Designing a minibinder for a SLATT domain-containing protein

The target is a SLATT domain-containing protein from Burkholderiales, possibly a single domain of it.

Target sequence: MKALLWRAMLDSDFNSRYWRCITEKYSNRDFALKIFLALSASGAVAGWSVWSNYPEIWKVLSGAAAVASIASPLLAFSKKAEVAAAHAGLWANLRVRCADLWAVFQSKGETESLQREHARLRKIFADLEEKEPRLKIAQDRGLARECQQEVLRAKRLAKEG

Starting binder sequence: SDDDESYDEAYERARRSVGRLMLKFLRAVIRLLREKGASEGEAAFIIGQVILLLALIHFILFN

Folding the sequences together gives this model.
Amino acid sequence: MKALLWRAMLDSDFNSRYWRCITEKYSNRDFALKIFLALSASGAVAGWSVWSNYPEIWKVLSGAAAVASIASPLLAFSKKAEVAAAHAGLWANLRVRCADLWAVFQSKGETESLQREHARLRKIFADLEEKEPRLKIAQDRGLARECQQEVLRAKRLAKEG
Amino acid sequence: SDDDESYDEAYERARRSVGRLMLKFLRAVIRLLREKGASEGEAAFIIGQVILLLALIHFILFN
Repeated sequence: MKALLWRAMLDSDFNSRYWRCITEKYSNRDFALKIFLALSASGAVAGWSVWSNYPEIWKVLSGAAAVASIASPLLAFSKKAEVAAAHAGLWANLRVRCADLWAVFQSKGETESLQREHARLRKIFADLEEKEPRLKIAQDRGLARECQQEVLRAKRLAKEG
Repeated sequence: SDDDESYDEAYERARRSVGRLMLKFLRAVIRLLREKGASEGEAAFIIGQVILLLALIHFILFN
């Protein structure tokens, strides 16, 4: 029981951090794309007379902006960030519940009500893993590794305290 | 694993290759502006715009 609860806390903490980082990546990409489109449009207007003298450069930049404008709704970075954020929130809620259950275990030991609550949380774990959003970002192995190390450091420090 | 190493190598190669291509494009822009006798104001505007747009594209692709 103790090892299972400890692992549940680590896994939920890792997943909440991991999906939050994915949310940030998609949000940053969405912001950058919007800034790119805004700069392309404002530069075209502000530099109208200048660009007429440099059509070779203008063709490349306007073509890139046109492709980005058409691709923007297809890439759907804003929607993907929203989906990832919702998933991260569910894992964060589960992390809090696992931490609460751990605290109960440490004060009262293994009880029948604690076993039932742990079983309930395991069902939520399975449900969240089944409903994992399909996002195209290849899992960043460095990000996943960093999140795992952050979880272990946090738990090690808490254990010493 | 072999897949992990291959992915990391491909990612870094792509990041550097795209960066080099962008620098080549910027140099071509600067050369063209010099050949056409662009004023200081025109050159600053175009070069600044190109740099900002290329940086945003690189960020979107690799961050």

All structures and changes in binding described here are computed predictions, not experimental observations.

What happens when the starting binder takes L33→F and N63→E? The mutant scores far below the start, which remains the current lead. Binder L33, in the first helix, rests against target Y54, while the terminal N63 only grazes target K25 and R29. The mutant has no reliable pose, so neither mutation can be singled out.

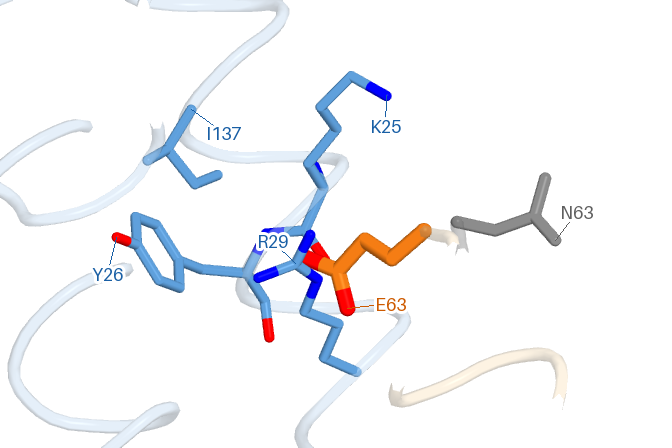
N63→E, overlaid on the earlier pose near target K25 and R29, with the old side chain gray, the new one orange and target residues blue. These views use one predicted model apiece and draw its polar contacts as dashes; the text follows the consensus of the predictions, so the two can differ.

How does the binder respond to Y7→Q with N63→Y? It scores about level with the current lead, and neither mutation is kept. In the first helix, Q7 gives up the tyrosine's packing on target A138 and just brushes target R141. Y63 stays as loosely placed as N63, and binder Y11 gains a hydrogen bond to target Q139.

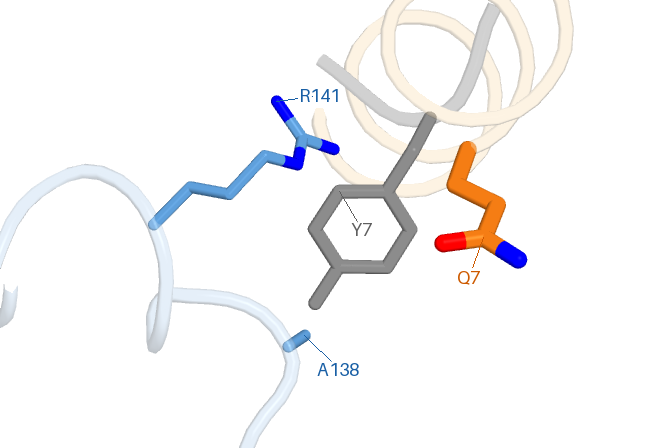
Y7→Q beside target A138 and R141.

What do I46→L, L52→Y and L53→D do to the binder's second helix? Together they score far below the current lead, with no dependable pose. Binder I46 packs among target V50, W51, Y54 and I57, L52 meets target L39, and L53 lies against target F36, L39 and L61. Burying an aspartate's charge there is plausibly costly, though the other mutations may contribute.

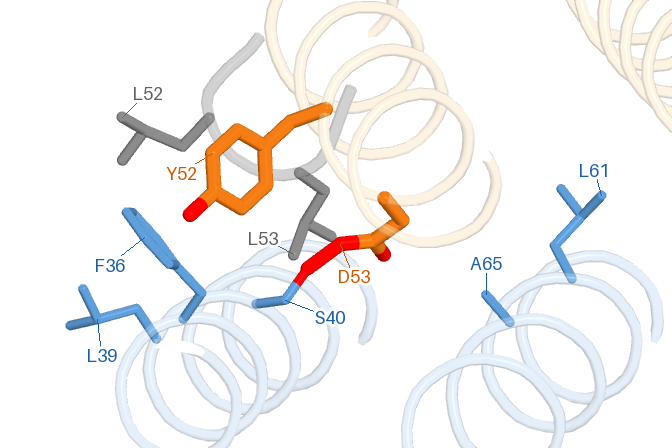
L53→D and L52→Y near target F36, L39 and L61.

What comes of adding a hydroxyl to the second helix with F45→Y? This mutant scores above the start and becomes the current lead. Binder F45 lies on target G47 and W51, whereas Y45 packs on V50 and W51 and hydrogen-bonds to W51. Keeping a ring while adding a polar partner probably explains the gain, which comes despite binder Y7 leaving target A138 and binder Q49 losing its hydrogen bond to the target L39 backbone.

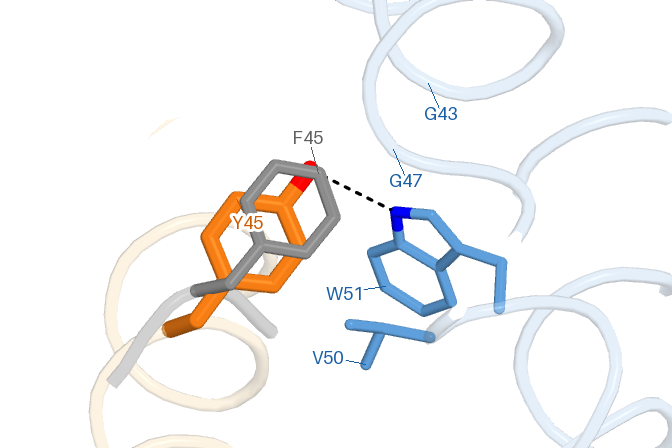
F45→Y with target G47, V50 and W51.

How does the current lead take S1→M and A38→Q? The pair scores far below it and yields no trustworthy pose. Binder S1 has no lasting contact with the target, and A38, in the loop between the helices, only skims target Y54. These slight contacts do not explain the drop.

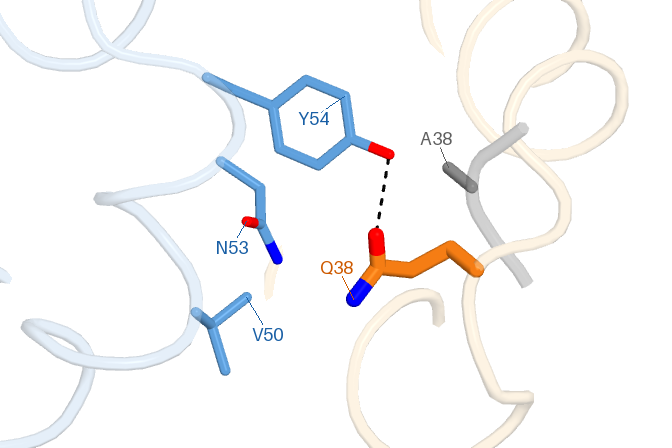
A38→Q near target V50, N53 and Y54.

What is the effect of E42→L, early in the second helix? The mutant scores far below the current lead and cannot be placed with confidence. Binder E42 packs on target V50 and hydrogen-bonds to target Y54. Leucine could offer the packing but not the bond, which suggests that the glutamate's tip matters.

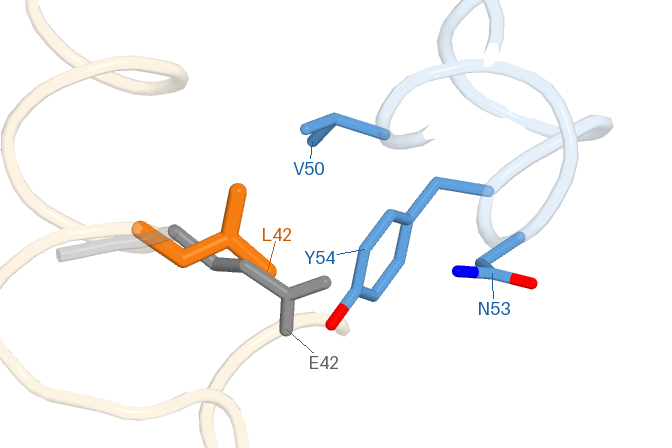
E42→L, overlaid on the earlier pose by target V50 and Y54.

Where do A38→G, L53→A and F59→E leave the binder? It scores far below the current lead, its pose uncertain. Alanine would shorten the reach of binder L53 toward target F36 and L39, and glutamate would put a charge where the F59 ring covers target N28 and A32. Glycine may also loosen the loop, and these effects cannot be separated.

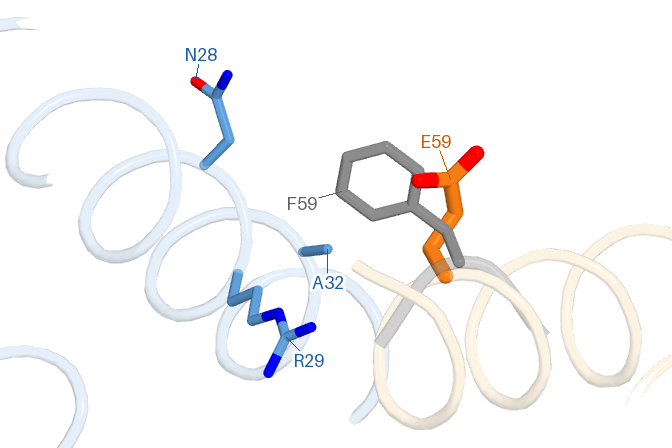
F59→E, overlaid on the earlier pose by target N28, R29 and A32.

What does L53→H do by itself? It scores far below the current lead, and no convincing pose emerges. The binder's leucine packs on target F36 and L39. Histidine is flatter and more polar, and in this sequence it may be unable to find a hydrogen-bond partner that repays its burial.

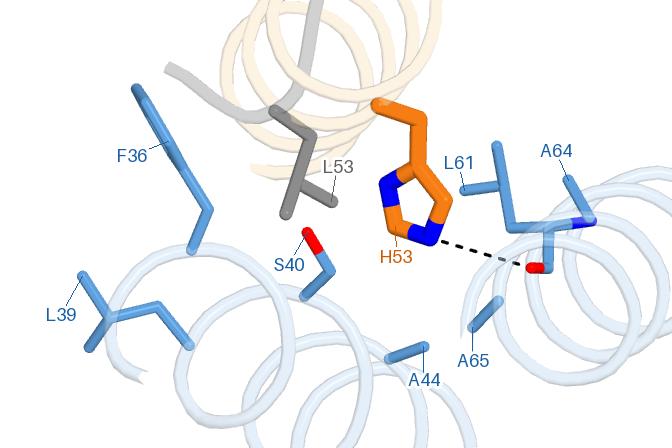
L53→H among target F36, L39, S40 and L61.

How do S1→E and K36→Y fare? The mutant scores far below the current lead, without a reliable pose. Binder K36, at the end of the first helix, packs on target Y54 and forms a salt bridge with target E56. Tyrosine removes that charge and adds bulk, a possible cause, although S1→E is not tested separately.

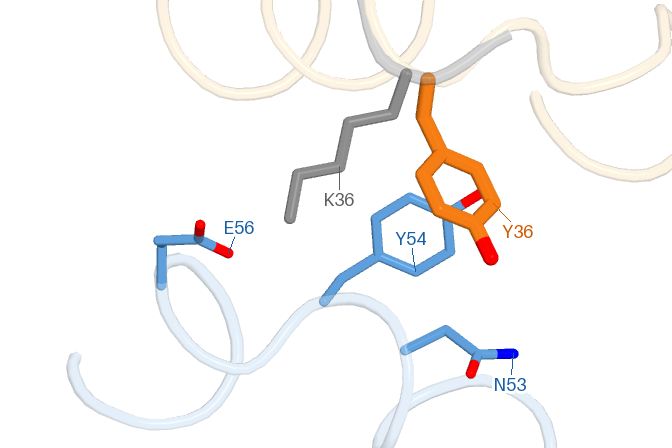
K36→Y, overlaid on the earlier pose by target Y54 and E56.

What follows from placing valines with F25→V and Q49→V? The mutant scores below the current lead. Binder F25, in the first helix, packs on target V60 and L61, but V25 makes no steady contact. In the second helix, V49 still meets target W51, as Q49 does. Binder Y45 gains target G47, while binder V29 loses target I57 and N63 loses its backbone hydrogen bond to target R29. The missing ring is a likely, though unisolated, cause.

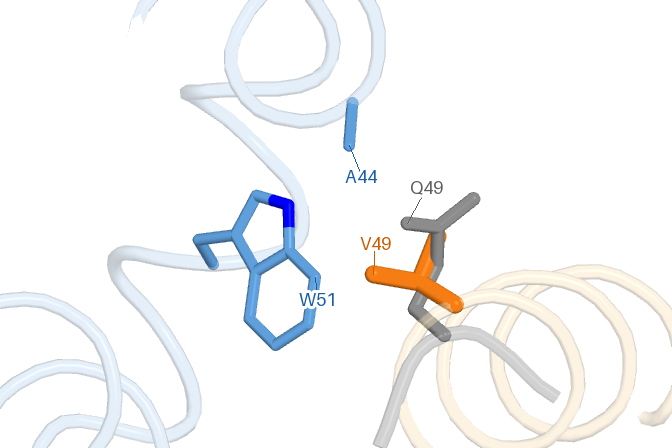
Q49→V beside target A44 and W51.

What about the close substitutions Y7→F and E42→Q? They score far below the current lead and leave the pose unresolved. Binder Y7 has no steady contact in this lead, so suspicion falls on E42 and its bond to target Y54. Glutamine can still hydrogen-bond, so this result and E42→L together hint that the carboxylate itself is preferred.

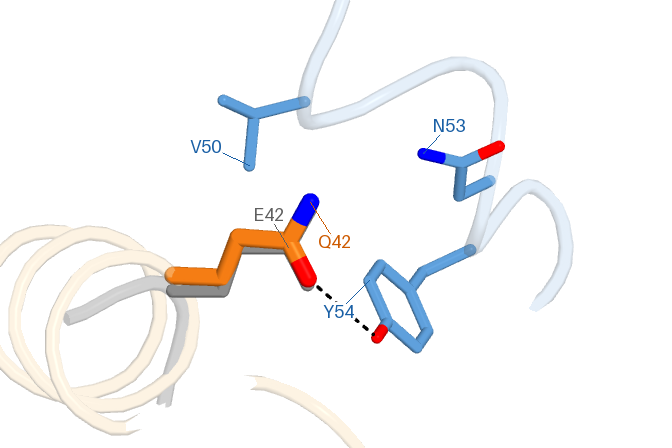
E42→Q near target V50, N53 and Y54.

How does the binder handle L33→F with Q49→H? It scores far below the current lead, with no credible pose. Rings replace the side chains that pack on target Y54 and W51, respectively. Both mutants carrying L33→F drop sharply, consistent with crowding near Y54, but neither tests it alone.

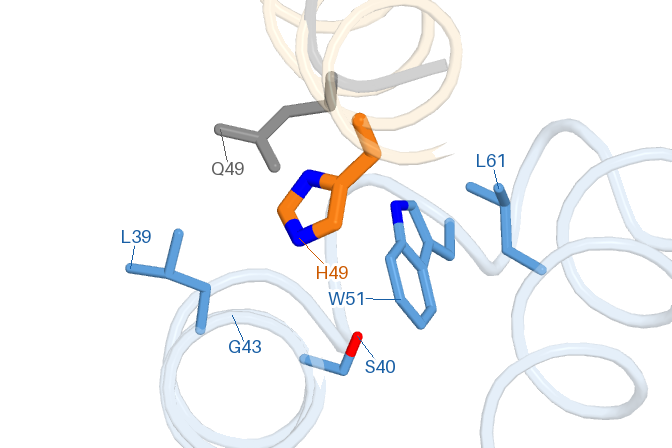
Q49→H near target L39, G43 and W51.

What results from A38→M and L56→K? This combination scores far below the current lead and has no dependable placement. Binder L56, in the second helix, sits against target A32, I35 and F36, a nonpolar patch that offers a lysine's charge no partner. The larger loop residue near target Y54 could also interfere.

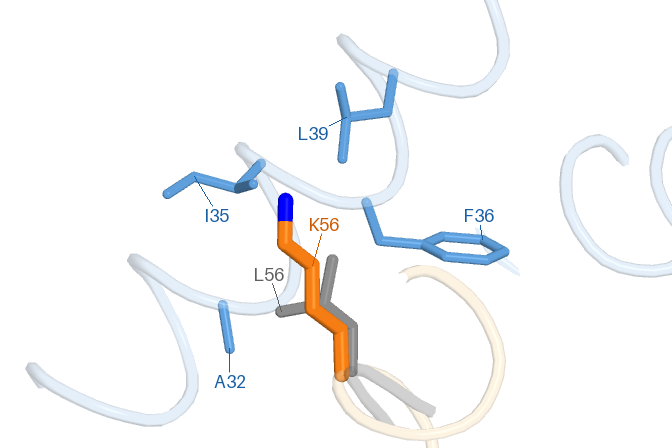
L56→K, overlaid on the earlier pose by target A32, I35 and F36.

What happens with V29→M, L32→V and N63→R? The mutant scores far below the current lead, and its pose is unclear. Binder V29 and L32, in the first helix, both pack on target I57, with L32 also reaching E56. Reshaping them may spoil that fit. Meanwhile, arginine brings a like charge to where binder N63 bonds to target R29 through its backbone.

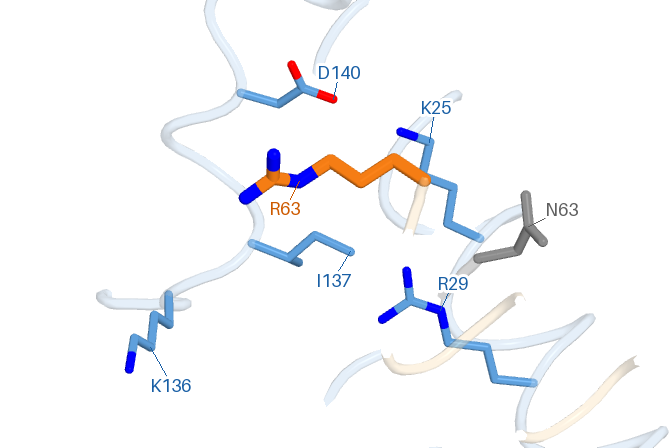
N63→R near target K25 and R29.

Does L56→K behave differently alongside K36→M? No, it again scores far below the current lead, with no firm pose. Methionine cannot make the salt bridge from binder K36 to target E56, and lysine again faces the nonpolar patch around target I35. The repeat casts doubt on L56→K without isolating it.

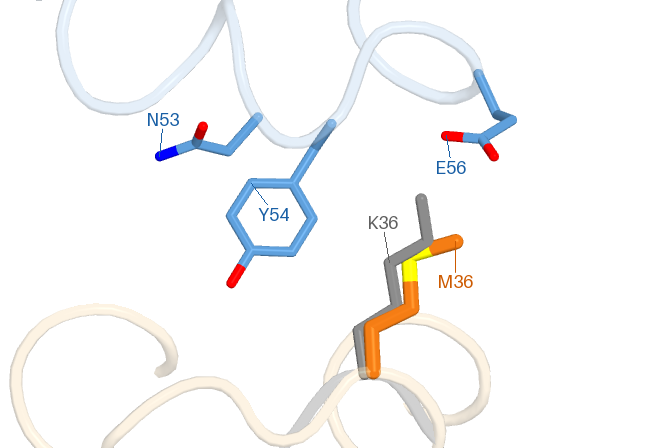
K36→M, overlaid on the earlier pose by target Y54 and E56.

What do Y11→R, L32→H and I46→V do together? The mutant scores above the current lead and replaces it. In the first helix, Y11 has no steady contact, but R11 forms a salt bridge with target E146, despite lying near the like charge of target R29. Binder H32 keeps the leucine's packing on target E56 and I57, while V46 holds target W51 and Y54 and lets go of V50. Binder D4 gains packing and a salt bridge with target R145, Y7 settles on target R141, and K36 loses its bridge to target E56. The new charge pairs may drive the gain, but no single mutation can be credited.

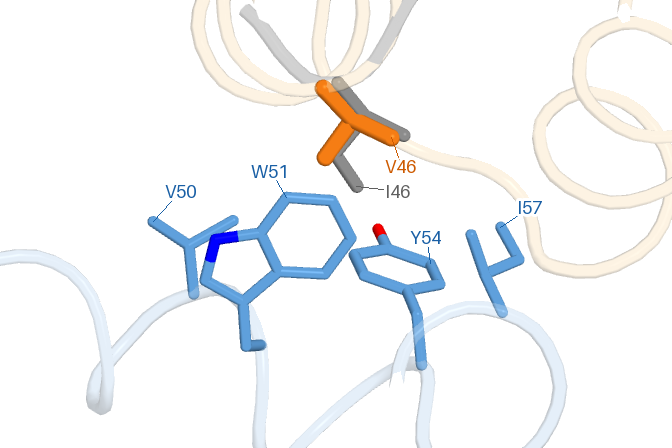
I46→V with target V50, W51, Y54 and I57.

How does this design respond to M22→L and I57→A? It scores above the current lead, and both mutations carry forward. Binder position 22, in the first helix, has no steady target contact either way. Binder I57, in the second, packs on target F36, which alanine hardly reaches. Elsewhere, binder Y7 gains a hydrogen bond to the target G142 backbone and Q49 packs on target L39. The contacts at the mutated sites do not explain the improvement.

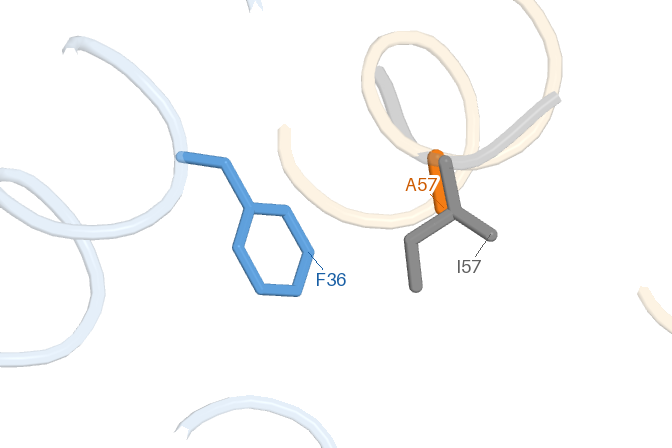
I57→A beside target F36.

What does L53→H do now, paired with A55→K? The mutant scores above the current lead and takes its place. Binder H53 retains the leucine's packing on target F36, L39 and L61 and adds a hydrogen bond to target S40. Nearby, neither A55 nor K55 steadily touches the target. Binder E42 gains packing on target Y54, while F25 loses target L61 and Q49 loses target L39. Since L53→H alone scored far below an earlier lead, its effect seems to depend on context. The smaller binder A57 might give the ring room, but K55 or other intervening mutations could be responsible.

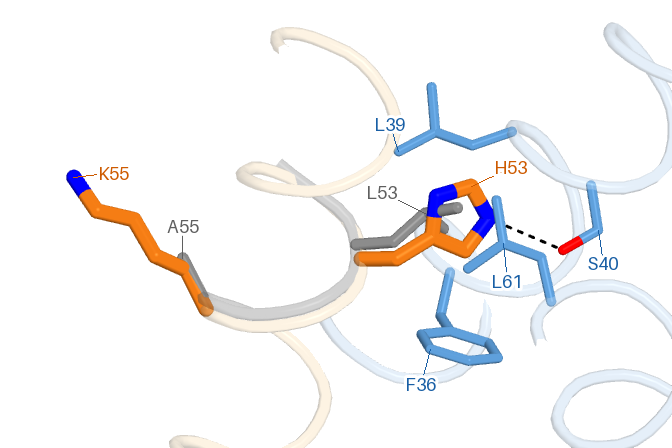
L53→H and A55→K with target F36, L39, S40 and L61.

This mutant is the best design overall and scores far above the start, with a confidently predicted interface. It carries Y11→R, M22→L, L32→H, F45→Y, I46→V, L53→H, A55→K and I57→A.

Final binder sequence: SDDDESYDEARERARRSVGRLLLKFLRAVIRHLREKGASEGEAAYVIGQVILHLKLAHFILFN

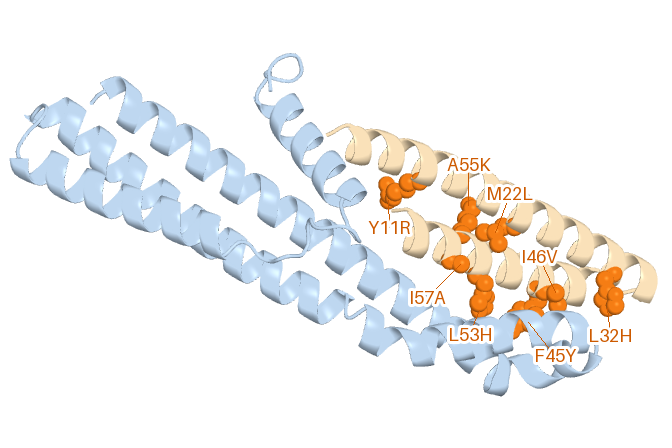
The final complex, with the target pale blue, the binder pale orange and side chains that differ from the start as orange spheres.

The predictions favor a binder that surrounds target V50, W51 and Y54 with tyrosine at 45, glutamate at 42 and a modest branched side chain at 46. Single mutations support the first two choices most directly. Along the binder's second helix, nonpolar L52, L56, F59 and I60 cover the target stretch from N28 to L39. Position 53 suits leucine, or histidine in a setting where it reaches target S40.

On the first helix, the predictions favor a large ring at 25 against target V60, with binder V29, H32, L33 and K36 lining target Y54, E56 and I57. Binder D4 and D8 pair with target R145, and R11 with target E146. They argue against replacing E42 and, less certainly because the mutations come in combinations, against charges at binder 53, 56 or 59, a small residue at 25, a ring at 33, or replacing K36 or A38.